# Mutating a minibinder against the UcdA carrier domain

The target was the carrier domain of the nonribosomal peptide synthetase UcdA from Aspergillus ustus. The site was a surface of short helices and connecting loops, with leucine and isoleucine side chains lying among polar residues and exposed backbone.

Target sequence: APENEFERDLLAAVIDSLGPLDEDEFGVDTPILDLGITSIELIKLKKDLEASLRLHRDIPLITLLTHPTVRDLGTALRKLQ

Starting binder, 66 residues: PVIPDDDARELRDAIRRVLDAGLTRSPETLRDRRTEADMVLAGASDEEVRRVAEENAARRRAAARQ

Computed backbone of the complex, before any changes:
Amino acid sequence: APENEFERDLLAAVIDSLGPLDEDEFGVDTPILDLGITSIELIKLKKDLEASLRLHRDIPLITLLTHPTVRDLGTALRKLQ
Amino acid sequence: PVIPDDDARELRDAIRRVLDAGLTRSPETLRDRRTEADMVLAGASDEEVRRVAEENAARRRAAARQ
């Protein structure tokens, strides 16, 4: 379960980007790359998160690759706020 | 395009760094993403890139279930 408002907002944004059909299986500790996402979906996710989270900087793709869960990604993205 | 060239280059470069540093628990998944990025940079059509990417993701999901 999300432990803070940013994790909650991030989880919702990821679900919105990747599709609502995975909601029952997808939580803050679910490894995003293990859901079988493609490079197309990964790039879409980056752009969707940049638009919805109003970050100061673009999200580097390496950040997405090295922080595979919403919990890990949330920690990294707070640095970009 | 489904993956703009600038994004494909960033993805390729990021994957190289992660694989070189051993910072992933799923190097096979990243190699597939690298193949997809390389196709874009080689000029493959959007439909071909999408088809290959979906096939790679499906294979990875099937392998993960074992």

All structures and binding effects described here were computed, and none was measured.

In the starting model, the binder's N-terminal loop lay against target S39 and I40, while helix 1 ran past target I43 and K47 toward L61, I62 and L65. Helix 2 met target I37 through S39, and helix 3 reached target G36, T38 and I40. Each candidate was made from the current lead, meaning the best design up to that point, and compared with it.

## Helix 1 and the N-terminal loop

The first candidate, R17Q in helix 1, was predicted to bind worse than the starting design. Glutamine still rested against target I62, as arginine had, and binder V18 picked up a contact with target L65. The contacts did not explain the decline.

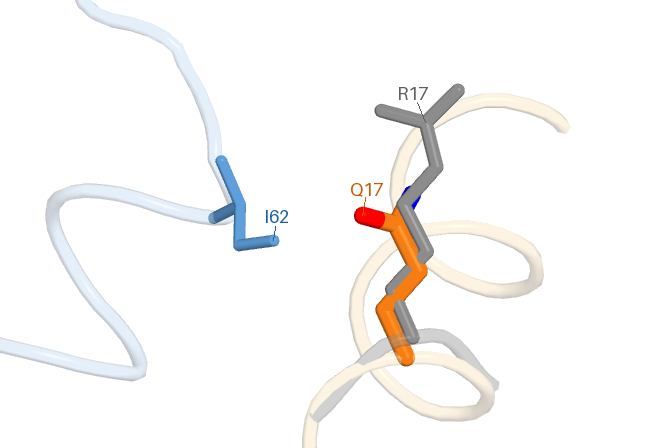
R17Q beside target I62, with the old side chain in gray, the new one in orange and the target in blue. In every panel, a dashed line is a polar contact in that particular model; the text counts only contacts that most of the models share.

Combining I3A in the N-terminal loop with E54Y in helix 3 had a large negative predicted effect. Binder I3 had packed against target S39 and I40, whereas alanine made no lasting contact. Position 54 only grazed the target with either side chain. The pose shifted, and binder E10 lost its hydrogen bond to the backbone of target L61. Removing a hydrophobic anchor was a plausible cause, although the tyrosine could also have contributed.

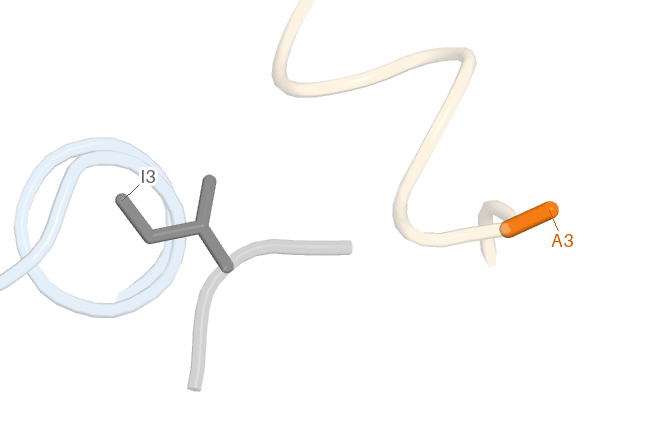
I3A, with the old binder laid onto the new pose and no target residue near enough to draw.

I3V alone was inferior by the score. Valine, one carbon smaller than isoleucine, kept the contact with target I40 but no longer reached S39. This suggested that the position needed reach as well as hydrophobicity.

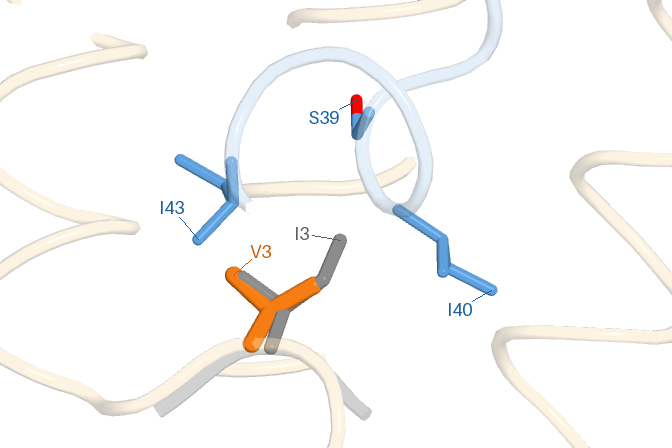
I3V with target S39, I40 and I43.

## Both ends of helix 1 and the start of helix 2

A candidate carrying D6S in helix 1 and S26A in the following loop was predicted to bind better, and it became the current lead. Position 6 had no stable target contact before or after. Binder S26 had also lacked one, but alanine settled against target D34. Nearby, binder T29 gained a hydrogen bond to the backbone of that aspartate, and binder L30 met target L65. A closer fit around the start of helix 2 may have been responsible, though neither mutation was tested alone.

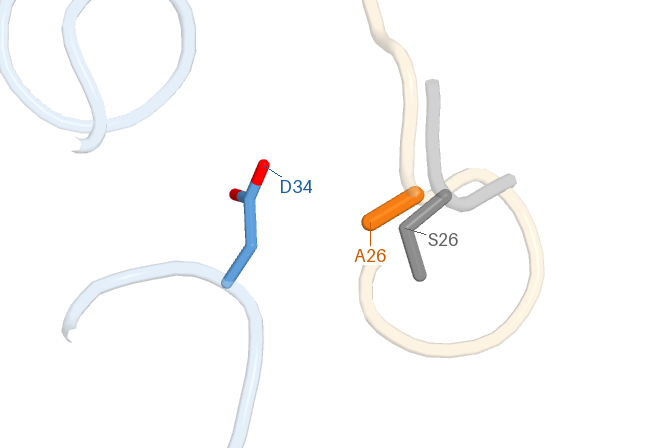
S26A next to target D34.

On this new lead, the predicted effect of I3M with I15L was negative. Methionine kept target S39 but traded I40 for I43. In helix 1, leucine packed against target L65, which binder I15 had only brushed, while elsewhere binder T29 and R61 lost packing. The flexible methionine may have fitted less well than isoleucine, but the pairing left that uncertain.

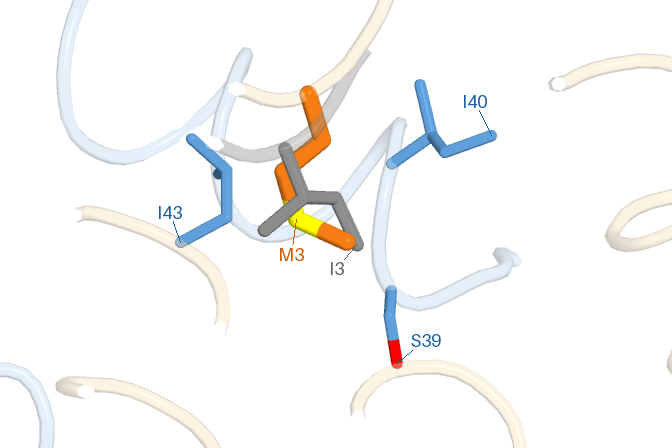
I3M among target S39, I40 and I43.

R25D, in the loop before helix 2, was predicted to bind worse. Neither side chain held a consistent target contact, but the neighboring A26 lost its contact with target D34. One possible reason was repulsion between the new negative charge and that target aspartate.

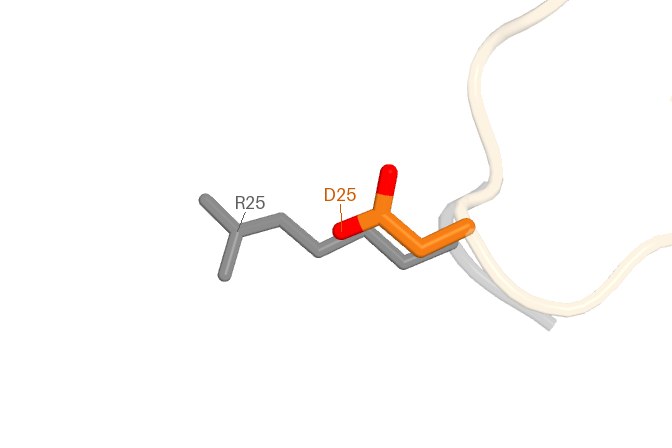
R25D, with no target residue close enough to be shown.

L30I in helix 2 left the score about level, so the current lead stayed. Leucine had packed against target L65, and its isomer, which branches closer to the backbone, hardly reached it. Gains elsewhere, including a salt bridge from binder R25 to target D34, may have offset the losses.

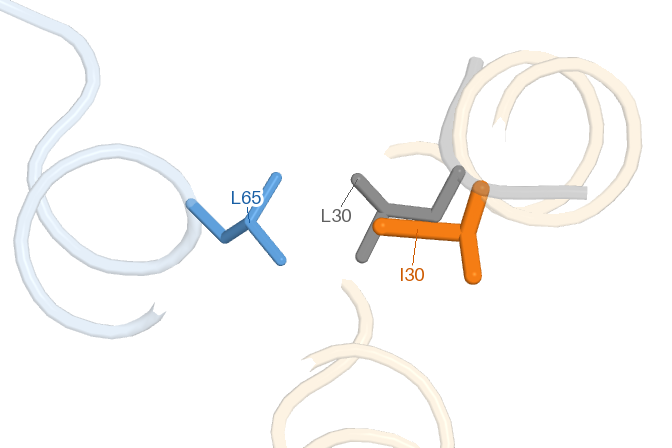
L30I beside target L65.

## Helices 1 and 3, facing target I62 and G36

With V18R in helix 1 and R61E in helix 3, the binder was predicted to bind far worse. Binder V18 had sat against target I62 and T66, and binder R61 had donated a hydrogen bond to the backbone of target G36. The candidate could not be placed reliably on the target, so its contacts were unknown. Either mutation could have hurt: one put a long, charged side chain on a largely nonpolar patch, and the other removed a hydrogen bond donor.

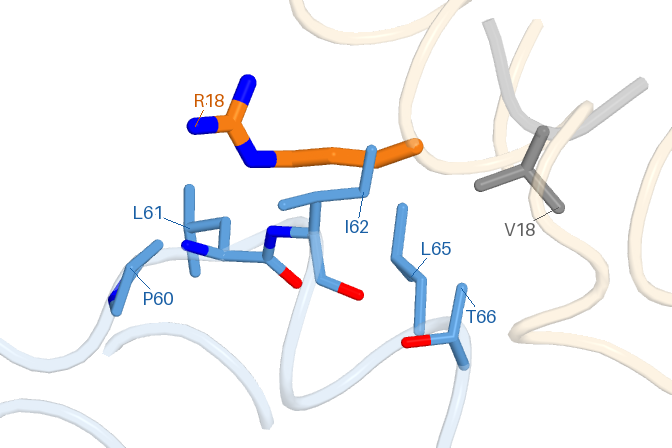
V18R laid onto the earlier design's pose, with target P60, L61, I62, L65 and T66.

A14G in helix 1 plus R61I was far inferior by the score. Glycine gave up most of the contact that alanine's methyl group had made with target I62, and it generally destabilizes helices. Isoleucine still lay against target G36 but could not replace arginine's hydrogen bond. Binder A26 and T29 also let go of target D34. The damage could not be assigned to either mutation alone.

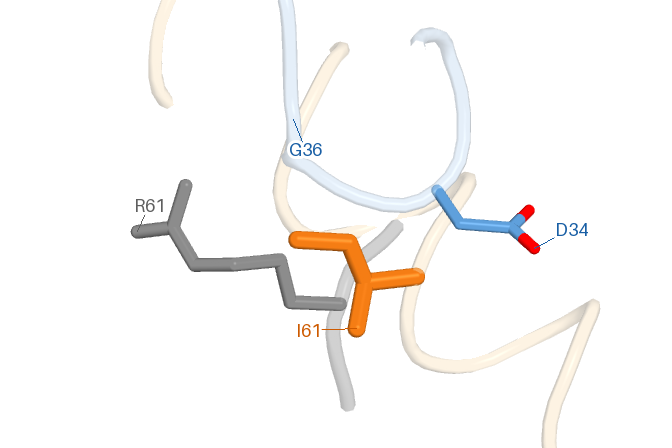
R61I with target D34 and G36.

## Around target S39

The predicted effect of P4S in the N-terminal loop with A37V in helix 2 was positive, and both were carried forward. Neither new residue did much directly. Serine lost proline's faint contact with target K47, and valine just reached target S39, where alanine had made no regular contact. Elsewhere, binder I3 gained packing with target I43 and binder V18 with target L65, while some other contacts disappeared. A subtle adjustment of the fit was possible, but the contacts gave no clear explanation.

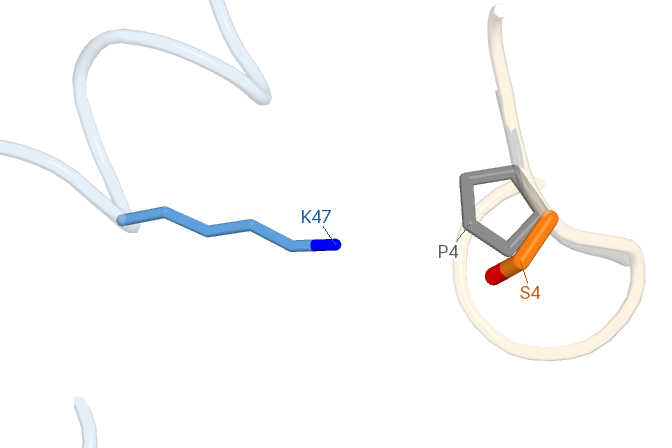
P4S near target K47.

Next, R33F in helix 2 was predicted to bind better and became the current lead. Arginine had made hydrogen bonds to the backbone of target L33 and I37 while lying against S39, L42 and L65. Phenylalanine gave up the hydrogen bonding and packed against target L33, I37, T38, S39 and L42. Binder A26 and T29 also closed onto target L33. The likely lesson was that this partly aliphatic patch suited a broad nonpolar ring, since hydrogen bonds do not always repay the cost of taking a charged group out of water.

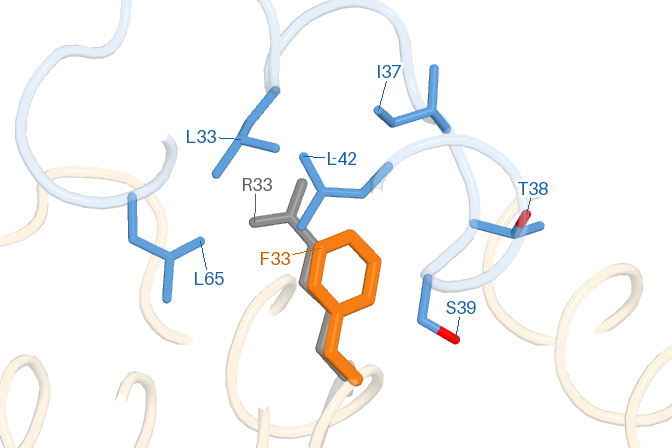
R33F with target L33, I37, T38, S39, L42 and L65.

## Helix 3 and binder position 17

R50F in helix 3 was predicted to bind about as well as the current lead and was not kept. The ring rested on target I40 just as arginine had, so an aromatic group offered no evident advantage here.

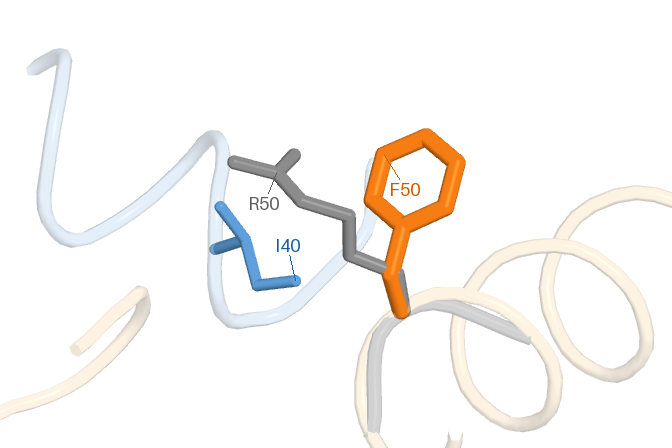
R50F against target I40.

The helix 3 pair R50L and R60W was inferior by the score. Leucine preserved the contact with target I40. Binder R60, however, had donated a hydrogen bond to the backbone of target I37, and tryptophan merely skimmed target G36. That lost bond was the more obvious suspect.

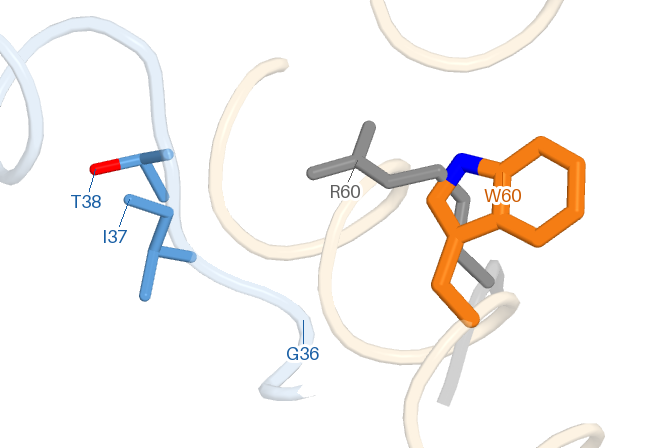
R60W, from the candidate with R50L, beside target G36, I37 and T38.

Pairing R60W with R17V in helix 1 also had a negative predicted effect. Valine maintained the packing with target I62, while tryptophan again lost the bond to target I37. Two declines sharing one mutation pointed toward R60W, but it was never tested alone, and R17Q had already shown that position 17 could matter without losing its contact.

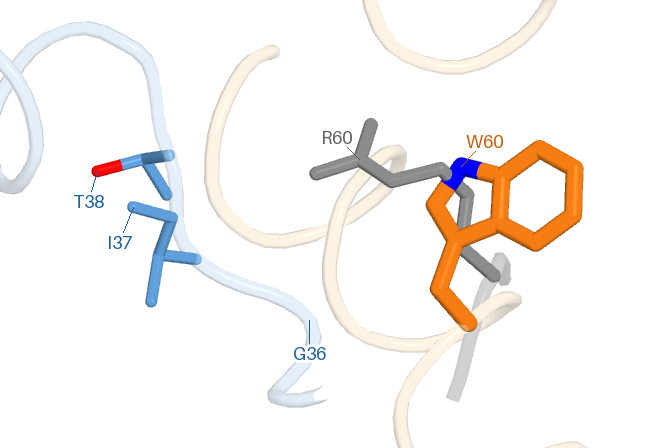
R60W, from the candidate with R17V, beside target G36, I37 and T38.

## Helix 2 and the rim of the interface

F33I was predicted to bind worse than the current lead. Isoleucine retained target T38 and S39 but lost L33, I37 and L42, the ring's hydrophobic partners. Being nonpolar was apparently not enough without the size and shape to span the patch.

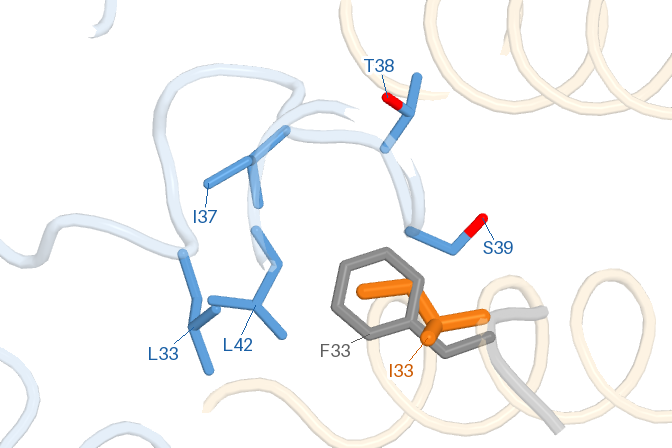
F33I with target L33, I37, T38, S39 and L42.

F33I together with E54N in helix 3 was likewise inferior by the score. Binder position 33 lost the same contacts, and asparagine, like glutamate before it, only grazed target T38. The missing ring was probably sufficient to explain the result.

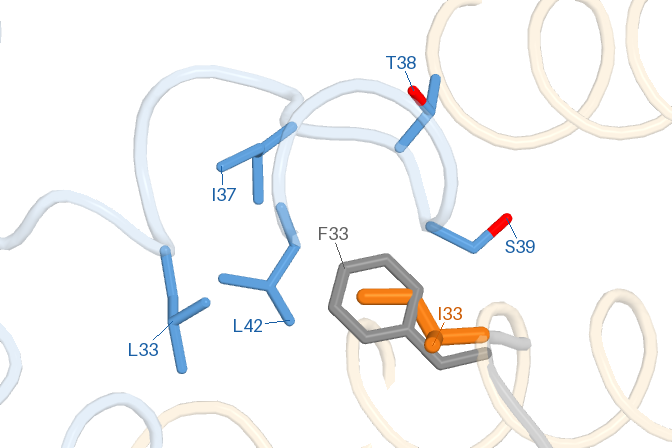
F33I, from the candidate with E54N, among target L33, I37, T38, S39 and L42.

For R17E with F33I, the predicted effect was again negative. Glutamate stayed against target I62, and isoleucine once more reached only target T38 and S39. A new hydrogen bond from binder T29 to the backbone of target L33 did not make up the difference.

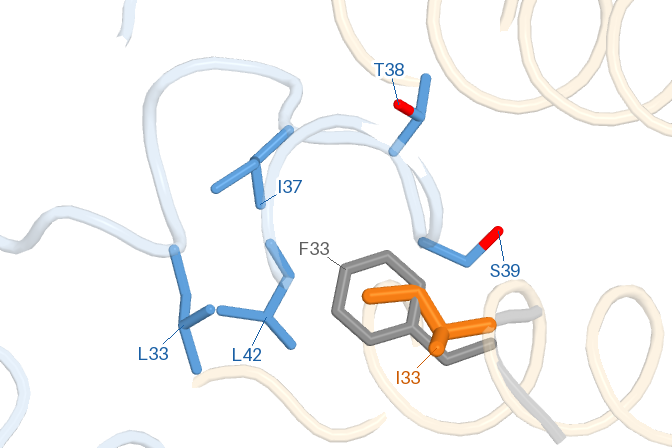
F33I, from the candidate with R17E, among target L33, I37, T38, S39 and L42.

E36Y in helix 2 was predicted to bind far worse. Glutamate had formed hydrogen bonds with both the backbone and the side chain of target S39. Tyrosine lay against target S39 and I40 without those bonds, and binder I3 lost its hold on the same residues. A carboxylate can accept bonds from an amide and a hydroxyl together, so the ring probably removed a well-matched polar anchor and may also have crowded binder I3.

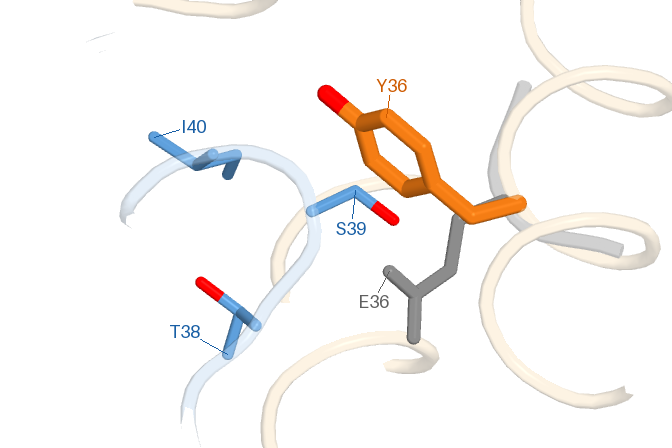
E36Y with target T38, S39 and I40.

The reversion S4P, combined with A42S in helix 2, had an essentially neutral predicted effect and was not adopted. Proline regained its light touch on target K47, and binder position 42 had no persistent contact either way. This hinted that serine at position 4 was dispensable, without proving that A37V had caused the earlier gain.

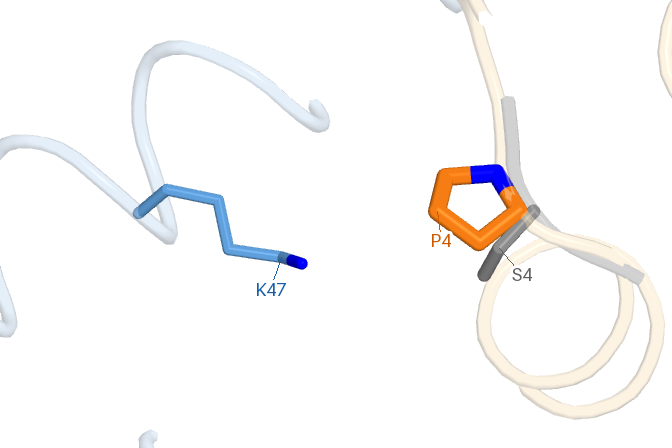
S4P near target K47.

## The whole interface

The best design overall was the lead produced by R33F, which also carried P4S, D6S, S26A and A37V. It was predicted to bind far better than the starting design, and its interface was modelled with confidence.

Final sequence: PVISDSDARELRDAIRRVLDAGLTRAPETLRDFRTEVDMVLAGASDEEVRRVAEENAARRRAAARQ

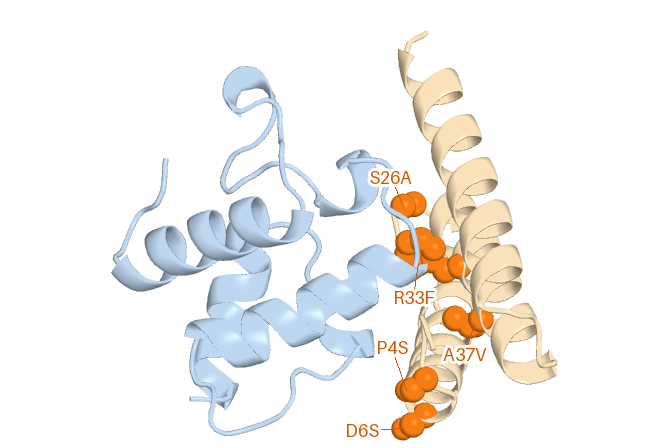
The final complex, with the target in pale blue, the binder in pale orange and the side chains that differ from the start as orange spheres.

The predictions favored a binder with nonpolar packing next to well-placed hydrogen bonds. On helix 2, that meant a broad aromatic side chain, F33, across target L33, I37 and L42, and a carboxylate, E36, bonded to target S39. In the N-terminal loop, isoleucine was the best residue tried at position 3, where it covered target S39, I40 and I43.

Evidence from paired mutations also favored small nonpolar residues at binder positions 14 and 18, facing target I62, and arginines at 60 and 61 to reach the target backbone at I37 and G36. Arginine was preferred at binder position 17 for unclear reasons, whereas position 50 tolerated a ring. Binder D7, E10 and L11 supplied a salt bridge, a backbone hydrogen bond and hydrophobic packing respectively, but were never varied.

The predictions argued against shrinking binder positions 3 or 33, placing an acid at 25, or trading the hydrogen bonds of E36 for bulk. With less certainty, they also disfavored glycine at 14, a large charged residue at 18, and replacing the arginines at 60 and 61.